# Engineering an antibody Fv against a KTSC domain-containing protein

The target is a KTSC domain-containing protein from Ferrovibrio.

Target sequence: MALTKLVMNPVKSSNLSAVGYDPESKTMRVEFNGGARHDYSGITPEQFTDFMSAESKGKHFHKNFRSRSSKPVRDTD

Starting Fv, numbered sequentially along each chain: VH: QVQLVESGGGSVQPGRSLRLSCEASGFTFSDYYMHWVRQPPGKGLEWVSSINPGGDGTAYADSVKGRFTISRDNARNSLYLQMNSLRLEDTAFYYCAKEDDEDPDDFDYSLYWGQGTLVTVSS VL: QSVLTQPPSASGTPGQRVTISCSGSSSNTEIDSVYWYQQLPGTAPKLLIYRNNKRPSGVPDRFSGSRSGTSASLAISGLRSEDEADYYCAAGASPSSMEYVFGTGTKVTVL

Backbone model:
Amino acid sequence: MALTKLVMNPVKSSNLSAVGYDPESKTMRVEFNGGARHDYSGITPEQFTDFMSAESKGKHFHKNFRSRSSKPVRDTD
Amino acid sequence: QVQLVESGGGSVQPGRSLRLSCEASGFTFSDYYMHWVRQPPGKGLEWVSSINPGGDGTAYADSVKGRFTISRDNARNSLYLQMNSLRLEDTAFYYCAKEDDEDPDDFDYSLYWGQGTLVTVSS
Amino acid sequence: QSVLTQPPSASGTPGQRVTISCSGSSSNTEIDSVYWYQQLPGTAPKLLIYRNNKRPSGVPDRFSGSRSGTSASLAISGLRSEDEADYYCAAGASPSSMEYVFGTGTKVTVL
């Protein structure tokens, strides 16, 4: 899957910098404060909306998404 | 106050099995990622295995894959490590570790450690 | 496999400043925040520094951490005899991983 141009929206977090979502592929991309990006597949629009509405996006990510499989995305992609 | 009490260590011959337990108290056990970390006597720390709060997500160090199984019983506040096909190099103190809540506003990967239980594998 | 390399030992006299490096290998491009643990003789490790440079409640301010790229450093200012211990850096293998990587460990001796 080639989502190199996914729109990334900044978030306030000590761990996360930005999040993007493609509802057609159900792919969520998370950028961490160190610059690394990871893609999470199988993310429903409801899961994404709940995430973006969370009071702490970092804690929400940790509870709900951290243990899921992800694919690293490199800057050259 | 948070307490983690490991048990089930002992001396066994190579090829045998042991099951380690960690009894947790002082926090909502089912909310936390849990880990096993080992330390051979006089040597450094080595991550062994991790389990998510629900118990359905696990990860293992390459050195133990296929031989060790991490599990948890959230109703009993207990973490387990089933260790099969034990080898001499599995001799170590085994620590139960809880991810800590040092950051009130976000997550971090800090660990709170139990006191450990000794596993000795020898002929 | 990811490795965090530390010097095997460091030493100082009381009152001195000791620094301990923690270096990621060239394969550690995704290591997130670095954590430091103190292990006093015969005891379990205890958290000393979290998220590169933050101190938990109860840790004296003479302990400080810093991070630059894949390298991190722990500094102990005003060295005391009770600081004689083993020190380990640690990190998640990647920011989304459940896997931890521990440093090789540094024994601090107070002369």
């Amino acid at each position: 899957m080639a989502l190199t141009k996914l729109v990334m929206n900044p978030v306030k977090s000590s761990n996360l910098s930005a999040v993007g979502y493609d509802p057609e592929s159900k792919t969520m991309r998370v950028e961490f404060n160190g610059g690394a990006r990871h893609d999470y597949s199988g993310i429903t629009p409801e899961q994404f909306t709940d995430f973006m509405s969370a009071e702490s996006k970092g804690k929400h990510f940790h509870k709900n998404f951290r243990s899921r499989s992800s694919k690293p995305v490199r800057d050259t992609d | 106050q948070v307490q983690l009490v490991e048990s089930g260590g002992g001396s066994v011959q190579p090829g045998r099995s042991l099951r380690l337990s960690c009894e947790a108290s002082g926090f909502t056990f089912s909310d936390y990622y849990m880990h096993w970390v080992r330390q051979p006597p006089g040597k450094g720390l080595e991550w062994v295995s991790s389990i998510n709060p629900g118990g359905d997500g696990t990860a293992y160090a390459d050195s133990v894959k296929g031989r060790f199984t991490i599990s948890r019983d959230n109703a009993r506040n207990s973490l387990y490590l089933q260790m099969n096909s034990l080898r001499l190099e599995d001799t170590a103190f085994y620590y139960c570790a809880k991810e800590d809540d040092e950051d009130p506003d976000d997550f971090d990967y800090s660990l709170y450690w139990g006191q450990g239980t000794l596993v000795t594998v020898s002929s | 496999q990811s490795v965090l390399t530390q010097p095997p030992s460091a030493s100082g006299t009381p009152g001195q400043r000791v620094t301990i490096s923690c270096s990621g290998s060239s394969s550690n491009t995704e290591i997130d925040s670095v954590y430091w643990y103190q292990q006093l003789p015969g005891t379990a490790p205890k958290l000393l520094i979290y998220r590169n440079n933050k101190r938990p409640s109860g840790v004296p301010d003479r302990f400080s951490g810093s991070r630059s790229g894949t390298s991190a450093s722990l500094a102990i200012s005003g060295l005391r005899s009770e600081d004689e211990a083993d020190y380990y850096c640690a990190a998640g293998a990647s920011p989304s991983s459940m896997e931890y990587v521990f440093g090789t460990g540094t024994k601090v001796t107070v002369l």

All structures and binding effects described here are predicted by computation, and none has been measured.

## The VH loops against the target helix and its neighbouring loops

Variant 1, VH p.Asp100Asn/p.Phe107Tyr, is superior to the starting design by the score. In CDR-H3, Tyr107 keeps the phenylalanine's backbone hydrogen bond to target Asn15 and its packing against Asn15, Gly58, Phe61 and His62. VH residue 100 has no stable contact in either form, while VL Ser96 gains packing on target Phe32 and His38. The contacts do not reveal which mutation helps. This variant becomes the reference, the best design so far, on which further mutations are made.

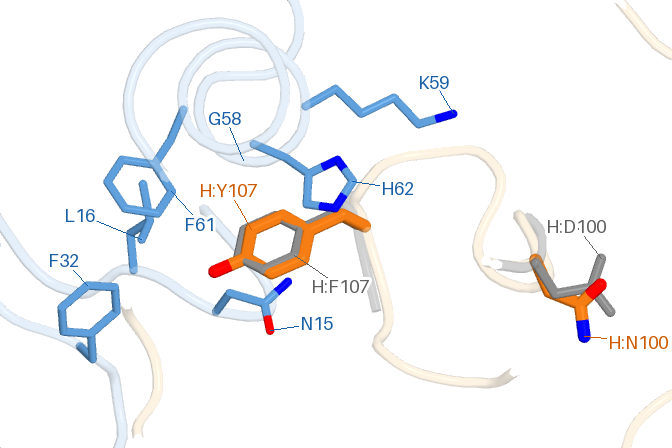
VH p.Asp100Asn/p.Phe107Tyr, with old side chains gray, new ones orange and target residues, including Asn15, Gly58, Phe61 and His62, blue. These views use one predicted model apiece and draw its polar contacts as dashes; only those that persist from model to model count as bonds in the text.

Variant 2, VH p.Pro53Leu/p.Tyr107Phe, scores level with the reference, which stays. Leu53 in CDR-H2 reaches target Lys63, where proline has no steady partner, and Phe107 retains the tyrosine's contacts. VH Tyr33 stops touching target Arg66. The mutations may each be neutral, or their effects may cancel.

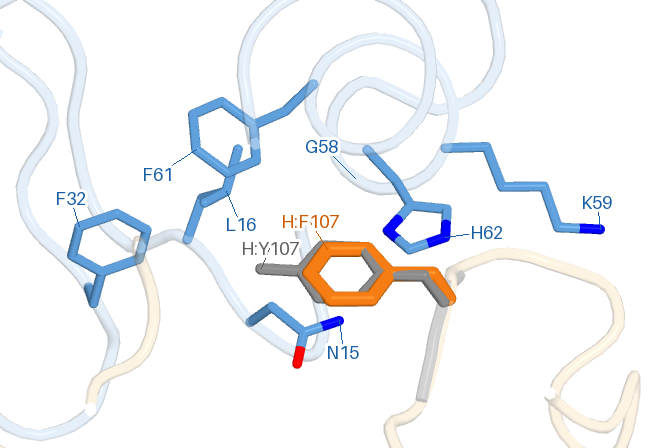
VH p.Tyr107Phe beside target Asn15, Gly58, Phe61 and His62.

Variant 3 combines VH p.Asp106Gly with VL p.Asp32Ser, and the modelled interaction is essentially unchanged. VH Gly106 gives up the aspartate's hydrogen bonds to target Ser13, Ser14 and Asn15, but its backbone bonds to Lys59. VL residue 32 loses a marginal contact with target Asn15. New bonds from VH Asp105 and VL Arg51 to the target Ser14 backbone may compensate. Neither mutation is kept.

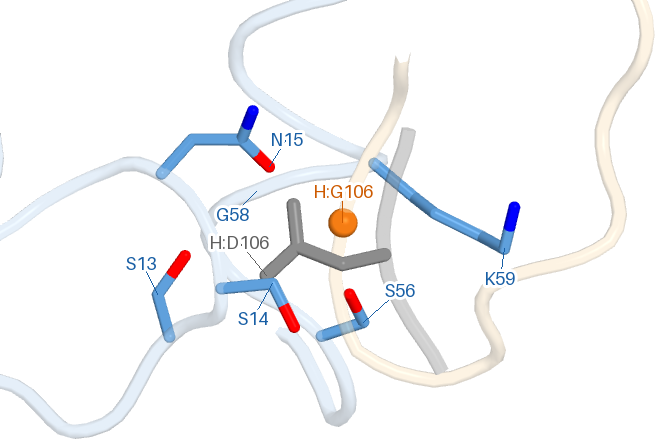
VH p.Asp106Gly with target Ser13, Ser14, Asn15 and Lys59.

With variant 4, VH p.Tyr33Phe/p.Asp105Val, the modelled interaction gets weaker. Phe33 in CDR-H1 still lies against target His62 and Arg66, but it lacks the hydroxyl that bonds to the His62 backbone, and it no longer touches Ser67. VH Val105 preserves a backbone bond to target Ser56, so the missing hydroxyl is the likelier cause, though it is not tested alone. The reference stands.

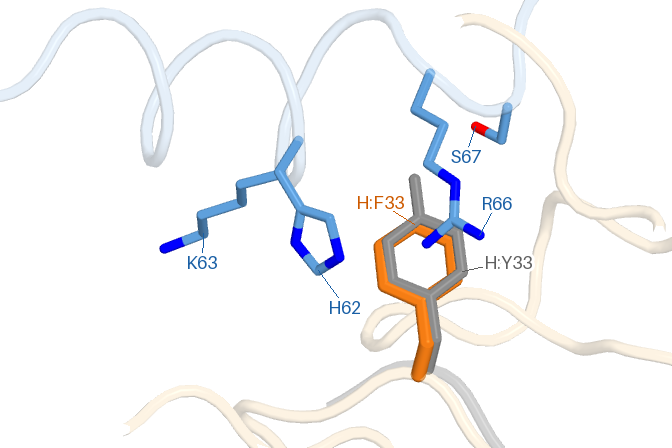
VH p.Tyr33Phe with target His62, Lys63, Arg66 and Ser67.

Variant 5, VH p.Asp105Glu with VL p.Arg51Lys, is comparable to the reference by the score and is not retained. Both mutations conserve charge. VH residue 105 bonds to target Ser56 through its backbone, which glutamate supplies equally well. In CDR-L2, Lys51 hydrogen-bonds to target Ser14 where arginine rests against it, apparently an even exchange.

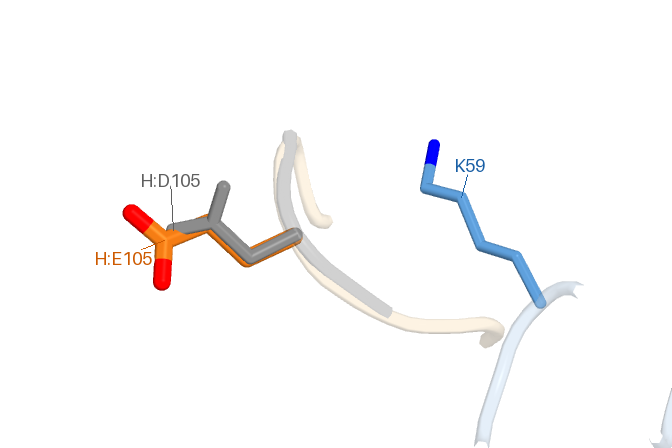
VH p.Asp105Glu near target Lys59.

Variant 6, VH p.Pro104Gly/p.Tyr109Trp, leaves the modelled interaction about as strong as before. Gly104, like proline, only grazes target Lys59, and Trp109 lies against target Arg66 as tyrosine does. The larger ring seems to offer the arginine nothing new. Although VL Asp32 gains a bond to the target Gly34 backbone, the reference remains in place.

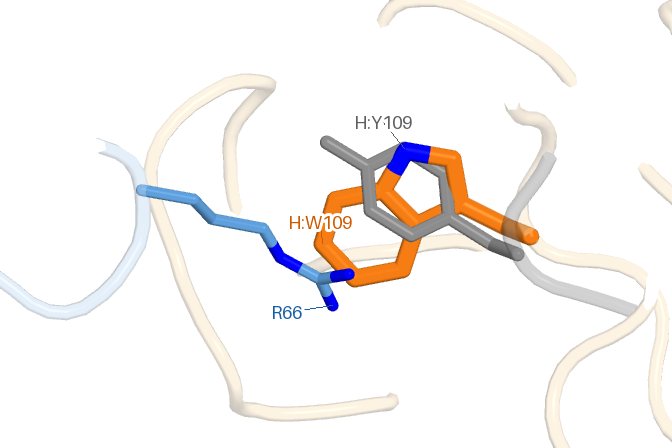
VH p.Tyr109Trp beside target Arg66.

## CDR-H2, CDR-L3 and the target strands

Variant 7 pairs VH p.Pro53Leu with VL p.Ser96Ala, and the modelled interaction gets stronger. VH Leu53 again meets target Lys63, whose long aliphatic stem suits a nonpolar neighbour. VL Ala96 loses the serine's hydrogen bonds to target His38 and Ser70 but stays against the strand residues Phe32 and His38. A methyl group may be cheaper to bury beside these rings than a hydroxyl, though either mutation could supply the gain. Both enter the reference.

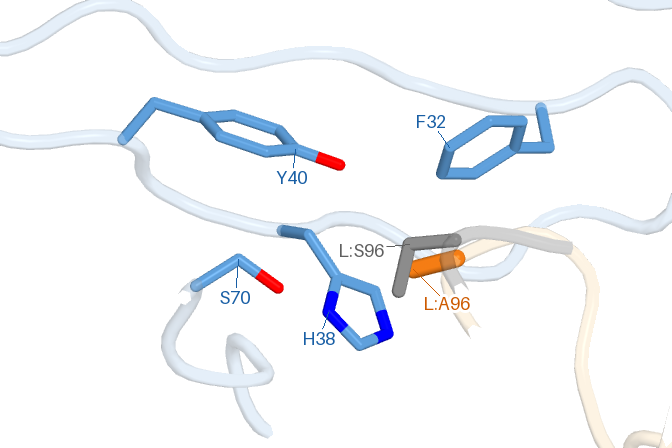
VL p.Ser96Ala among target Phe32, His38, Tyr40 and Ser70.

Variant 8, VH p.Leu53Thr/p.Asp101Glu, makes little difference to the score, and the reference is kept. Thr53 loses the contact with target Lys63, and Glu101 merely brushes target Lys59, with which aspartate forms a salt bridge. Neither contact appears essential in this background.

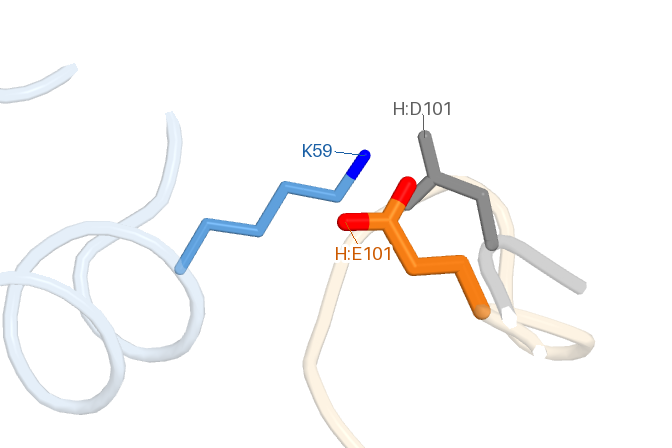
VH p.Asp101Glu beside target Lys59.

Variant 9, VL p.Pro95Ile/p.Ala96Arg, is inferior by the score and is set aside. Ile95 extends beyond the proline's partner, target Phe32, to Asn15, Leu16, Phe61 and His62, while Arg96 adds a hydrogen bond to target His38. However, VH Asp106 loses its hold on target Asn15 and Gly58, and VH Tyr33 its packing on Ser67. The bulkier CDR-L3 may gain its contacts by displacing the VH loops.

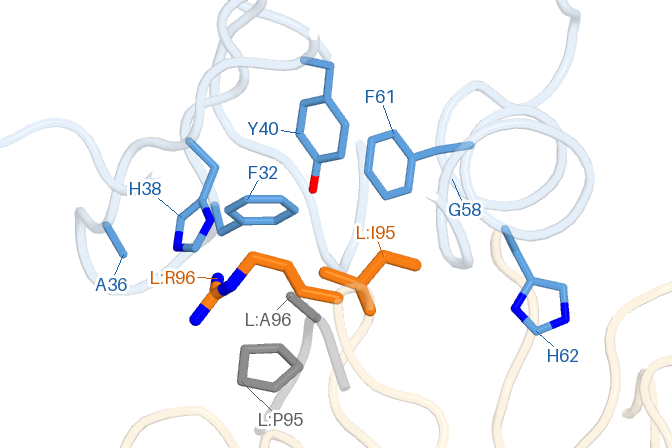
VL p.Pro95Ile/p.Ala96Arg near target Phe32, His38, Phe61 and His62, with the old binder laid onto the new pose.

## Around target His62, Arg66 and the Ser13 to Asn15 loop

Variant 10, VH p.Tyr109Glu with VL p.Tyr100Ile, is superior by the score and becomes the reference. Where tyrosine simply leans on target Arg66, VH Glu109 forms a salt bridge with it and also touches His62. VH Asp106 adds packing on target Ser13, and the VL Ala96 backbone bonds to Arg66. VL residue 100 has no lasting contact before or after, so charge pairing is the more plausible explanation, although an indirect effect of isoleucine is possible.

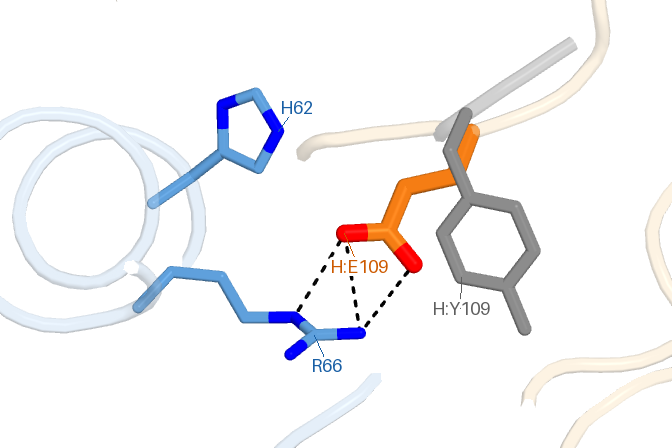
VH p.Tyr109Glu with target His62 and Arg66.

In variant 11, VH p.Tyr33His/p.Asp106Glu, the modelled interaction gets much weaker. His33 keeps the bond to the target His62 backbone and touches Lys63, but lets go of Ser67. Glu106 bonds only to target Ser14, whereas aspartate engages the loop from Ser13 to Asn15. Neighbouring VH Tyr107 also loses its bond to target Asn15 and its contact with Phe61. Glutamate may be too long for this site, though His33 could share the cost. Both mutations are dropped.

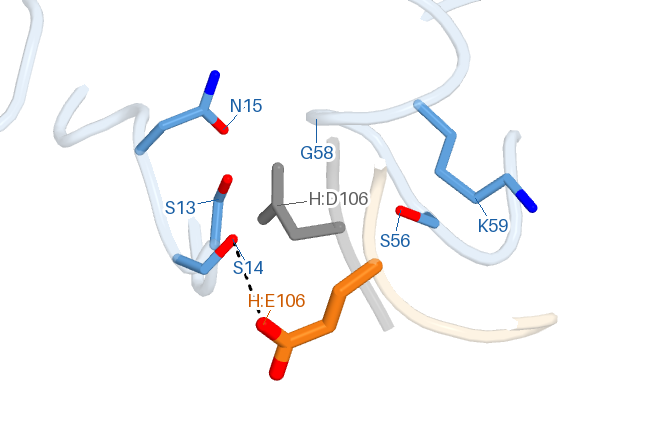
VH p.Asp106Glu with target Ser13, Ser14, Asn15 and Gly58.

Variant 12, VH p.Tyr33Phe/p.Asp105Arg, is far inferior by the score and is discarded. Phe33 still touches target His62 but cannot make the tyrosine's bonds to the His62 and Ser67 backbones. VH Arg105 keeps the backbone bond to target Ser56. As in variant 4, the hydroxyl is implicated, and a positive charge near target Lys59 may add a penalty.

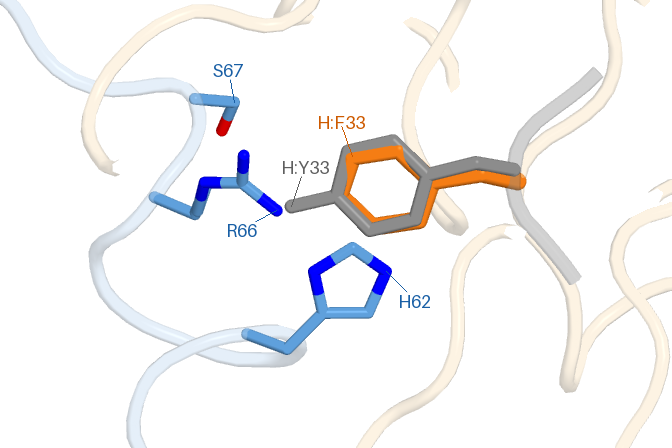
VH p.Tyr33Phe beside target His62, Arg66 and Ser67.

Variant 13 carries VH p.Tyr107Phe and VL p.Ala96Ser, and its modelled interaction is much weaker. VH Phe107 loses the backbone bond to target Asn15 and the packing on Phe61. VL Ser96 regains a bond to target His38 but loses Phe32 and its backbone bond to Arg66. Since Phe107 keeps its contacts in variant 2, its effect seems to depend on the surrounding residues. The reference retains tyrosine and alanine.

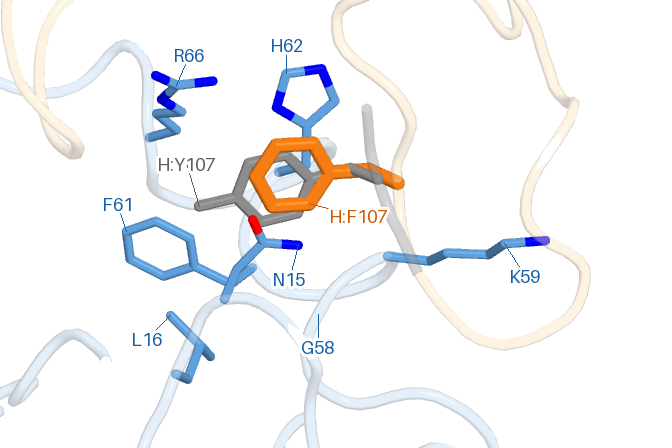
VH p.Tyr107Phe among target Asn15, Gly58, Phe61, His62 and Arg66.

Variant 14, VH p.Asp101Tyr/p.Asp106Tyr, proves inferior by the score and is not carried forward. Tyr101 trades the salt bridge with target Lys59 for contact with His62. Tyr106 only skims target Ser14 and Asn15, replacing none of the aspartate's hydrogen bonds, and CDR-H3 loses backbone bonds to target Ser56 and Lys59. Large rings appear to be poor substitutes for short acidic side chains on this polar surface.

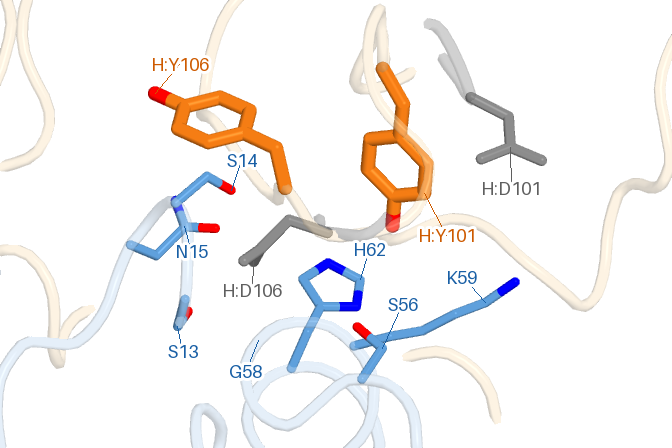
VH p.Asp101Tyr/p.Asp106Tyr with target Ser13, Ser14, Asn15, Lys59 and His62.

For variant 15, VH p.Leu53Ala/p.Glu99Ile, the modelled interaction becomes far weaker, so the reference holds. Ala53 falls short of target Lys63, and Ile99 cannot make the glutamate's hydrogen bond to target His62. Further along CDR-H3, bonds to target Ser13, Ser56 and Lys59 disappear. Because variant 8 tolerates losing the Lys63 contact, removal of VH Glu99 is the more probable cause.

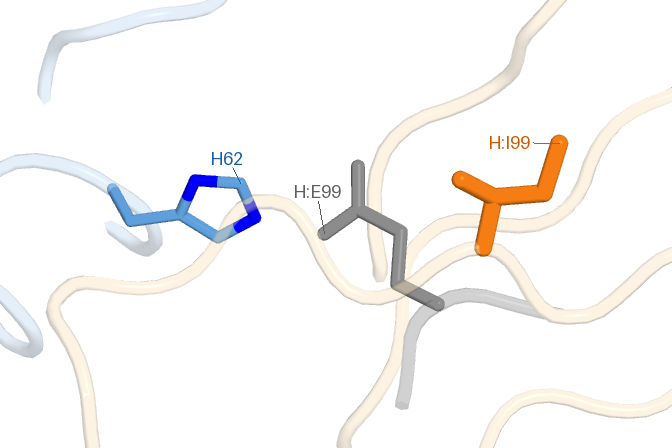
VH p.Glu99Ile beside target His62.

Variant 16, VH p.Gly57Arg/p.Asp106Pro, is inferior by a wide margin in the score and is not adopted. Arg57 in CDR-H2 makes fuller contact with target Ser67 than glycine does, but Pro106 only rests on target Ser14, without hydrogen bonds. VH Glu99 switches from target His62 to Arg66, and VH Tyr107 leaves Phe61. Given that glycine is tolerated at VH position 106 in variant 3, proline may prevent a compensating shift of the loop, although Arg57 could also contribute.

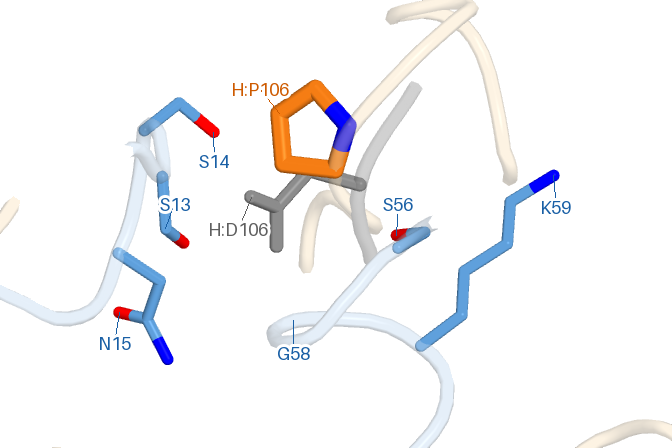
VH p.Asp106Pro with target Ser13, Ser14, Asn15 and Gly58.

## The whole interface

The best design is variant 10, which is far superior to the start by the score and has a confidently predicted interface. It carries VH p.Pro53Leu/p.Asp100Asn/p.Phe107Tyr/p.Tyr109Glu and VL p.Ser96Ala/p.Tyr100Ile.

Final Fv: VH: QVQLVESGGGSVQPGRSLRLSCEASGFTFSDYYMHWVRQPPGKGLEWVSSINLGGDGTAYADSVKGRFTISRDNARNSLYLQMNSLRLEDTAFYYCAKENDEDPDDYDESLYWGQGTLVTVSS VL: QSVLTQPPSASGTPGQRVTISCSGSSSNTEIDSVYWYQQLPGTAPKLLIYRNNKRPSGVPDRFSGSRSGTSASLAISGLRSEDEADYYCAAGASPASMEIVFGTGTKVTVL

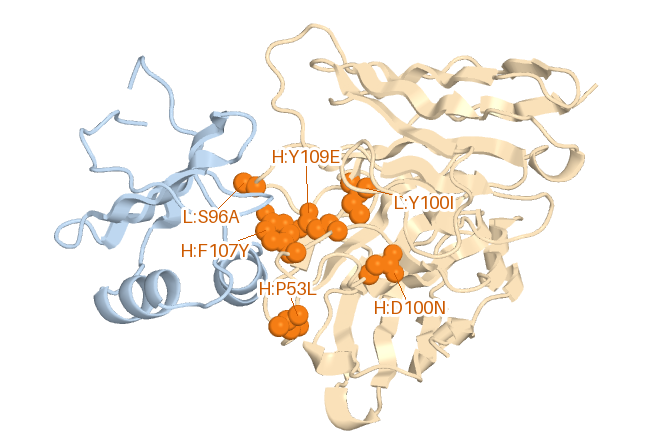
The final complex, with the target pale blue, the binder pale orange and side chains that differ from the start as orange spheres.

The predictions favor an acidic CDR-H3 facing the target helix and the loop after it, with VH Glu99 at target His62 and VH Glu109 at Arg66. They also favor tyrosine at VH 33, where its hydroxyl reaches the target backbone, and at VH 107, where its ring lies against target Asn15, Gly58, Phe61 and His62. At VH 106, a short aspartate suits the target loop from Ser13 to Asn15, with glycine tolerated in the one background tried. Compact, nonpolar VL Pro95 and Ala96 suit the patch around target Phe32 and His38. VH Leu53 and Asp101 meet target lysines but appear more replaceable.

The predictions disfavor designs that remove the VH Tyr33 hydroxyl, make VH 99 hydrophobic, place a larger residue or proline at VH 106, or add bulk at VL 95 and 96. Because the mutations all come in pairs, each preference is an inference. Together they favor matched charges and close fit over larger side chains that simply touch more of the target.